An antibody Fv against an XRE family transcriptional regulator

The starting design was an antibody Fv that sat, mainly through its heavy-chain loops, on a largely helical surface of an XRE family transcriptional regulator from a Candidatus Saccharibacteria bacterium. All structures and binding outcomes described here came from computer prediction, with no measurement behind them.

Target sequence: MNEAKLRKSIGSNLQKARKAKRLTQREVAEAVGLTTNYYATLEQGAAIASVETLYAVFKFLGVKASSIFPDRA

Starting design: VH: EVQLLESGGGLVQPGGSLRLSCAASGFTFRVFAMSWVRQAPGKGLEWVSAISYDGDETYYADSVKGRFTISRDNSKNTLYLQMNSLRAEDTAVYYCVKLAFYGVPSPRTYIHSWGRGTTVTVSS VL: QSVLTQPPSVSEAPGQRVTIACSGSSSKIGSLSKSWYQQLPGKAPTLLIYYDDQRPSGVSDRFSGSKSGTSASLAISGLQSEDEADYYCAAFDEDSLRTVFGGGTKVTVL

Numbering runs sequentially along each chain, without an antibody scheme. Heavy-chain CDR-H1 lay against the target stretch from R22 to A31, and heavy-chain Y53 in CDR-H2 met target F60. CDR-H3 touched target V32, E52, A56 and K59, while light-chain E94 reached target Y55 and K59. Each mutant was compared with the reference, meaning the best design up to that point.

We begin with heavy-chain S106R, at a CDR-H3 serine that only grazed target E52. Predicted binding was weaker. An arginine might have paired with that glutamate, but it made no lasting contact with the target, so its charge apparently earned nothing.

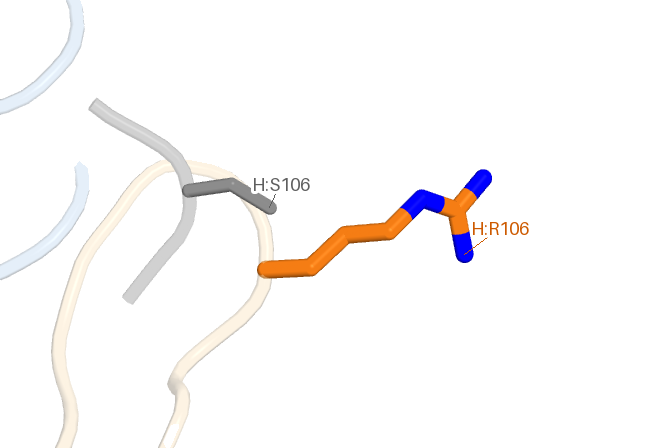
Heavy-chain S106R, with no target residue near enough to draw; close-ups show old side chains in gray, new ones in orange and target residues in blue. The close-ups each come from a single predicted structure, whose polar contacts are dashed; the text goes by what most predictions agree on, which may be fewer bonds.

The next mutant combined heavy-chain V31A and Y102K with light-chain E94G. The valine had packed against target E27, A31 and F60, and the tyrosine had no stable contact. The glutamate had hydrogen-bonded to target Y55 and leaned on K59. Together the swaps were predicted to be strongly deleterious. No reliable pose emerged; trimming two contacting side chains may have removed too much support.

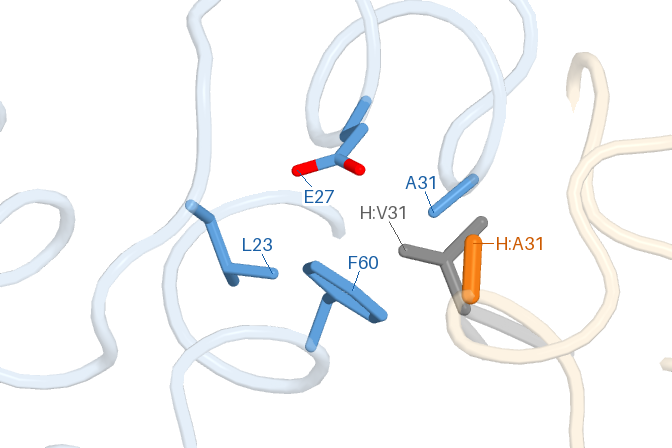
Heavy-chain V31A overlaid on the reference pose, with target L23, E27, A31 and F60.

Heavy-chain F27Y, V31N and S106H also came as a set. Besides the packing valine, they replaced a phenylalanine that brushed target E30 and the serine near target E52. Predicted binding was much weaker, and the Fv could not be placed with confidence. A polar asparagine may sit poorly against target A31 and F60, though its effect was not isolated.

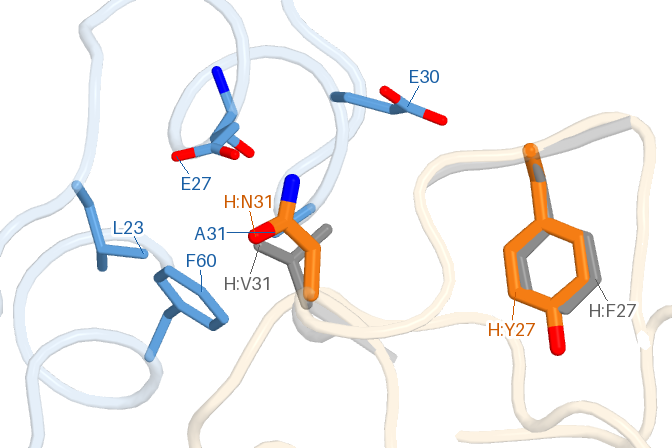
Heavy-chain V31N and F27Y overlaid on the reference pose, near target L23, E27, E30, A31 and F60.

Then came heavy-chain R30M, Y102L and G103E. The arginine had formed a salt bridge with target E27 and a hydrogen bond to the backbone of R22. The tyrosine had no steady partner, and the glycine just reached target A56. This combination was predicted to be highly deleterious, leaving the pose uncertain. Losing the positive charge or crowding the glycine's position could each have contributed.

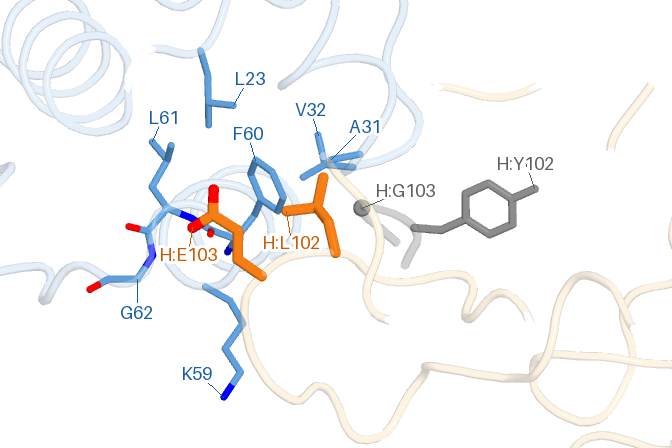
Heavy-chain Y102L and G103E overlaid on the reference pose, with target residues including V32, K59 and F60.

Heavy-chain P107F changed a CDR-H3 proline that made only glancing contact with target Y55. The swap was predicted to be beneficial, and this mutant became the reference. The phenylalanine packed against target Y55, A56 and K59, probably covering surface that the compact proline could not reach.

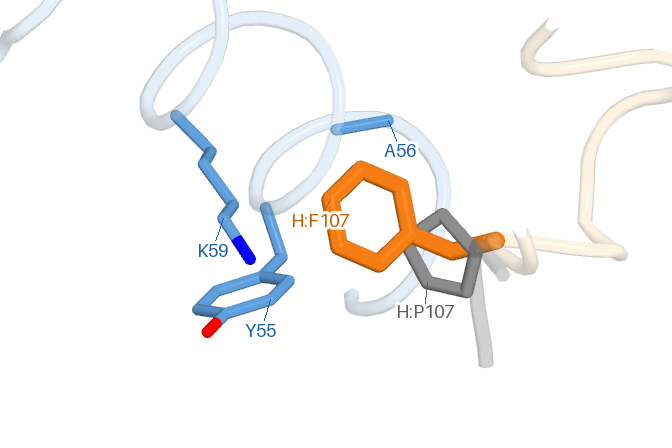
Heavy-chain P107F with target Y55, A56 and K59.

What about a single extra carbon? Heavy-chain V31I enlarged the valine, which in this reference rested on target A31 and F60. Predicted binding became much weaker. The isoleucine also touched target E27 and E30, and heavy-chain D54 gained a salt bridge to target K21, but heavy-chain T28 lost hydrogen bonds to target R26 and E30. The added bulk seems to have nudged CDR-H1 out of position, so extra contacts did not mean a better fit.

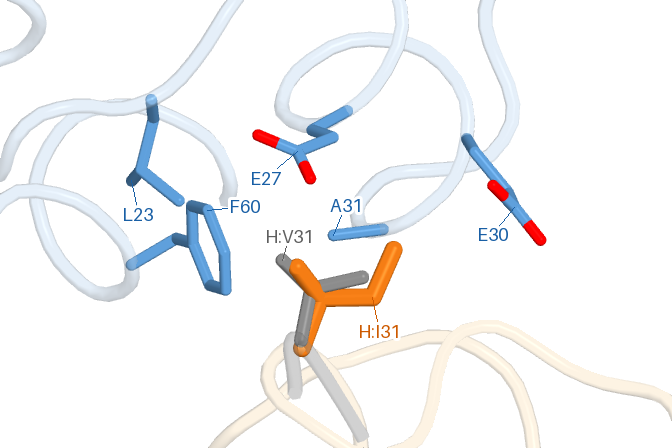
Heavy-chain V31I with target L23, E27, E30, A31 and F60.

Heavy-chain R30K, F32Y and F107Y each kept the side chain's general character. The arginine had engaged target R22 and E27, F32 had packed on target E30 and A31, and F107 on target Y55, A56 and K59. The trio was predicted to be deleterious. The lysine kept only the salt bridge, Y32 hydrogen-bonded to target E30 but left A31, and Y107 retained only target Y55. Despite gains elsewhere, heavy-chain T28 again lost hydrogen bonds to target R26 and E30, which may have been the greater cost.

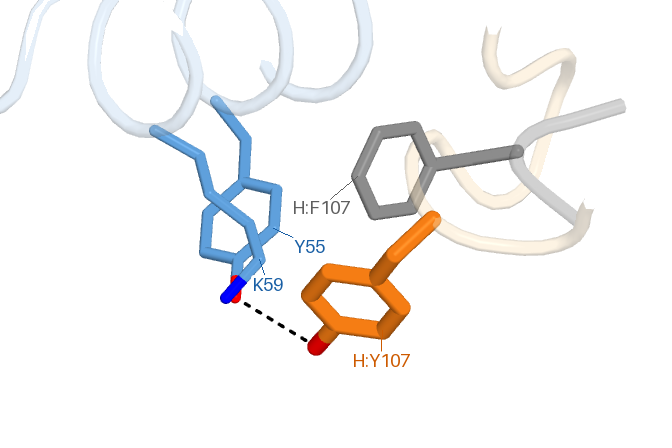
Heavy-chain F107Y with target Y55 and K59, the reference binder overlaid on the new pose.

Another mutant joined heavy-chain V31S and V104M to light-chain D95E. V31 had rested on target A31 and F60, V104 on target T53, and the aspartate had skimmed target K59. Predicted binding was far weaker, with no trustworthy pose. Serine would offer less nonpolar surface than valine, but the other swaps could also have been responsible.

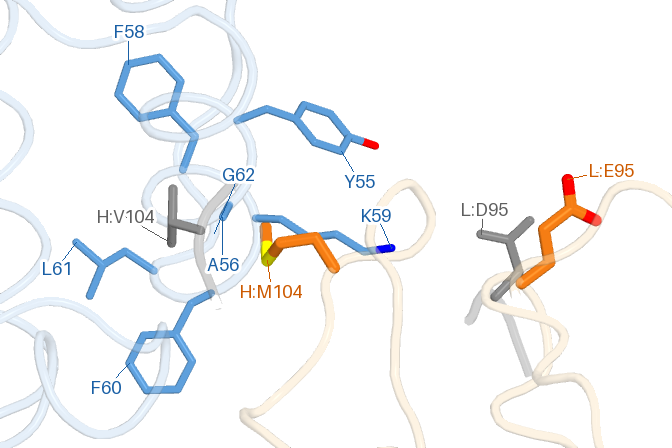
Heavy-chain V104M and light-chain D95E overlaid on the reference pose, with target residues including Y55, A56, K59 and F60.

Heavy-chain Y53R replaced the tyrosine that both packed on target F60 and hydrogen-bonded to its backbone. This was predicted to be strongly deleterious. The arginine still lay against F60, but it lost the hydrogen bond and brought a positive charge close to target K21, while heavy-chain F107 slipped off target K59. Repulsion and the missing bond were the likely causes.

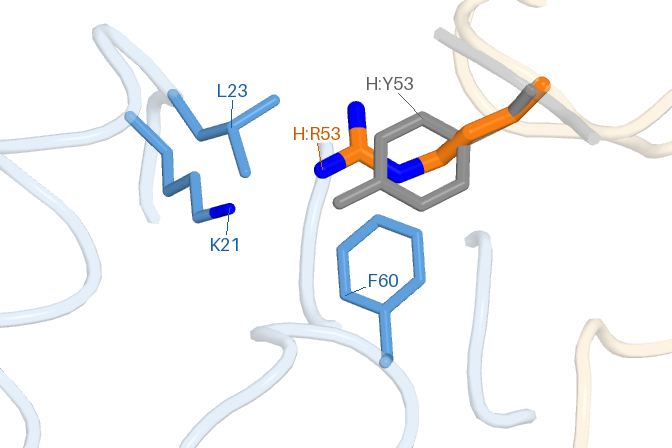
Heavy-chain Y53R with target K21, L23 and F60.

Heavy-chain F107Y was then tried alone, adding a hydroxyl to the ring that lay on target Y55, A56 and K59. The prediction was neutral, and the reference stayed. The tyrosine held only target Y55, but heavy-chain F101 now packed on target V32 and G33, and heavy-chain Y102 on target A56. The loop appeared to trade one set of contacts for another.

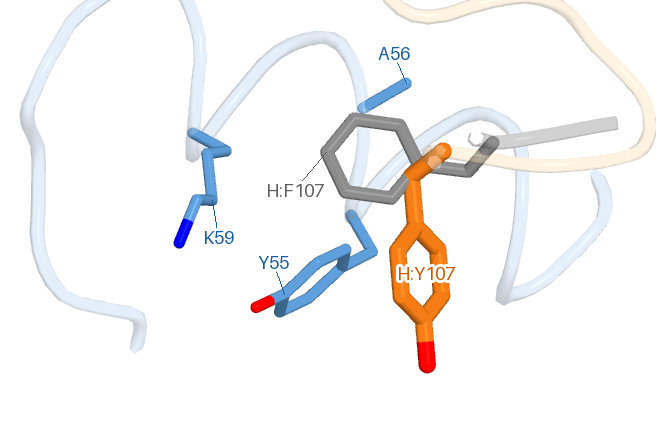
Heavy-chain F107Y with target Y55, A56 and K59.

Heavy-chain D54E lengthened a CDR-H2 aspartate that hardly reached target K21. Predicted binding was stronger, making this the new reference. The glutamate formed a salt bridge with K21, presumably because one more methylene brought the same charge comfortably within range.

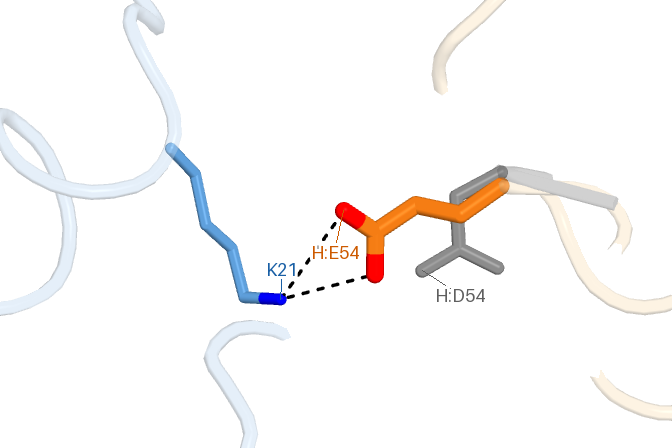
Heavy-chain D54E with target K21.

Heavy-chain R30K returned on its own, replacing the arginine that bonded to target E27 and the backbone of R22. Predicted binding was essentially unchanged, and the reference was retained. Lysine kept the salt bridge and gave up the backbone bond, suggesting that charge mattered more here. With both R30K and F107Y predicted to be neutral singly, suspicion for the earlier trio fell on heavy-chain F32Y, although it was never tested alone.

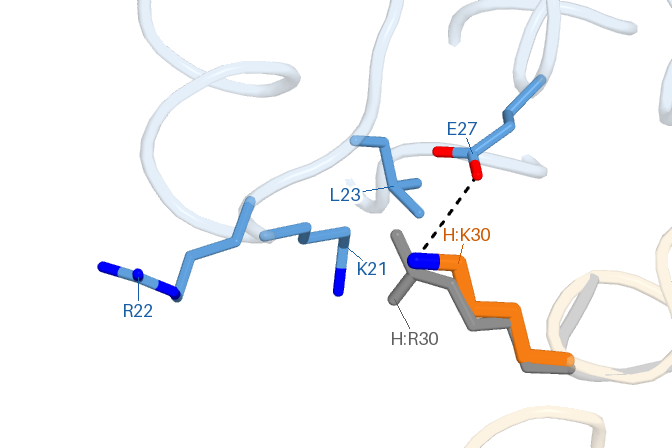
Heavy-chain R30K with target K21, R22, L23 and E27.

Heavy-chain R30K was next combined with F101V and S106R. The arginine still engaged target R22 and E27, the phenylalanine now only brushed target A31, V32 and G33, and the serine had no persistent contact. The set was predicted to be beneficial, and all three swaps entered the reference. K30 kept the salt bridge, V101 packed on target V32, and R106 found no partner. Heavy-chain V31 gained target L23, while heavy-chain F107 left target Y55 and picked up L34 and T53. The smaller valine may have let CDR-H3 settle differently, but no mutant isolated that swap.

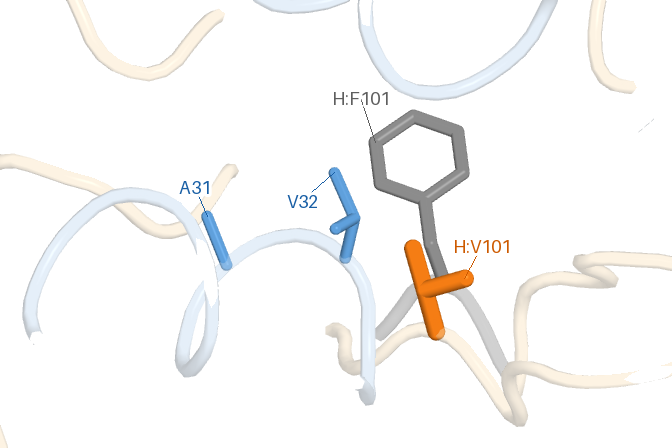
Heavy-chain F101V with target A31 and V32.

Heavy-chain T28V exchanged a hydroxyl for a methyl. The threonine had packed on target E27 and hydrogen-bonded to target E30 through both side chain and backbone. Predicted binding was much weaker. Valine preserved the backbone bond and packed on both glutamates, but the side-chain bond was gone. Because the two residues have nearly the same shape, the hydroxyl was probably what counted.

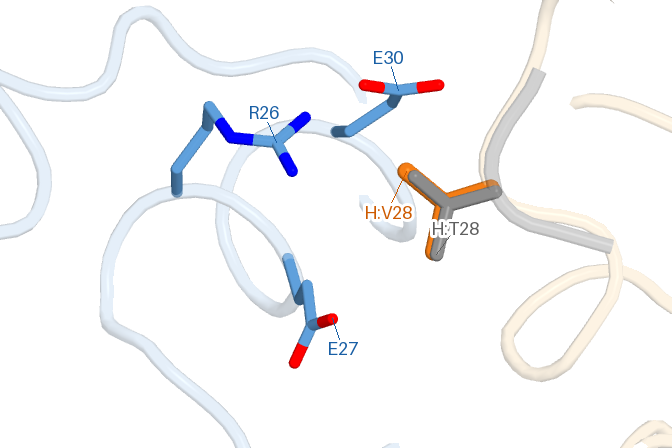
Heavy-chain T28V with target R26, E27 and E30.

Heavy-chain F27L, Y53H and G103A were made together. The phenylalanine had grazed target E30, the tyrosine had packed on target F60 and bonded to its backbone, and the glycine had skimmed target V32 and G33. The mutant was predicted to be highly deleterious. L27 remained peripheral, and A103 gained packing on target V32 and backbone hydrogen bonds with V32 and T53. However, H53 lost the bond to target F60, heavy-chain V31 left target L23, and heavy-chain F107 shifted back toward target Y55 and K59. The missing F60 bond echoed Y53R, though blame could not be assigned to one swap.

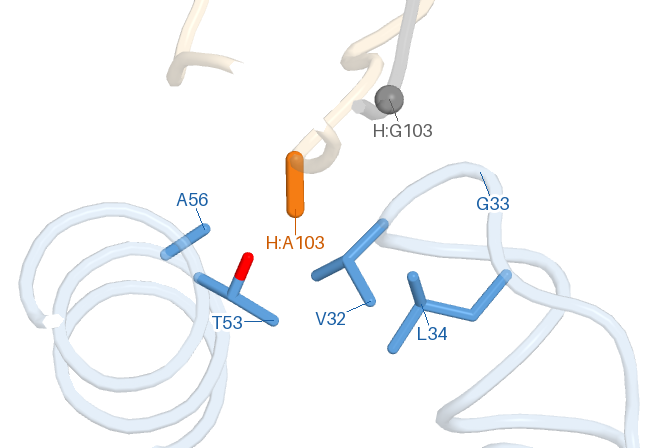
Heavy-chain G103A with target V32, G33, L34, T53 and A56.

The best design overall therefore carried heavy-chain R30K, D54E, F101V, S106R and P107F, with the light chain unchanged. Its interface was modelled with confidence, and its predicted binding was much stronger than at the start.

Final design: VH: EVQLLESGGGLVQPGGSLRLSCAASGFTFKVFAMSWVRQAPGKGLEWVSAISYEGDETYYADSVKGRFTISRDNSKNTLYLQMNSLRAEDTAVYYCVKLAVYGVPRFRTYIHSWGRGTTVTVSS VL: QSVLTQPPSVSEAPGQRVTIACSGSSSKIGSLSKSWYQQLPGKAPTLLIYYDDQRPSGVSDRFSGSKSGTSASLAISGLQSEDEADYYCAAFDEDSLRTVFGGGTKVTVL

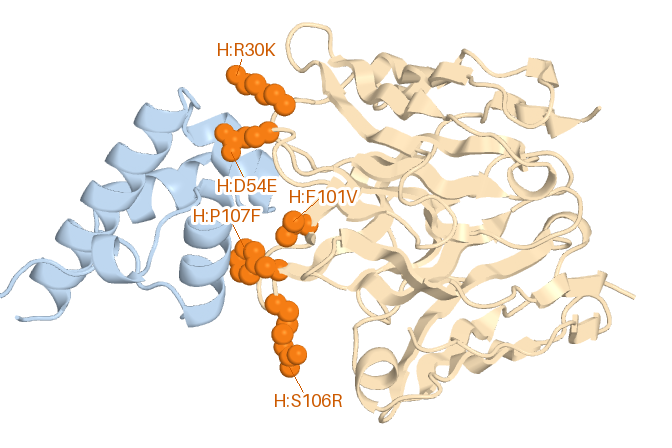
The whole final complex, with the target in pale blue, the binder in pale orange and side chains that differ from the start as orange spheres.

So what did this target want from a binder? Along its charged edge, the predictions favored matched polar partners: a threonine hydroxyl at heavy-chain 28 for target E30, lysine or arginine at heavy-chain 30 for target E27, and the reach of glutamate at heavy-chain 54 for target K21. Around target L23, A31 and F60, they favored a snug valine at heavy-chain 31, flanked by heavy-chain F32, with tyrosine at heavy-chain 53 to supply both packing and a bond to the target backbone. In CDR-H3 they favored an aromatic ring at heavy-chain 107, which ended up against target V32, L34, E52, T53 and A56, and accommodated valine beside target V32 at heavy-chain 101.

The predictions argued against extra bulk at heavy-chain 31, and every combination that made it smaller or polar also fared badly. They likewise disfavored a positive charge near target K21, and giving up the hydrogen bonds of heavy-chain T28 or Y53, even when new packing appeared in exchange.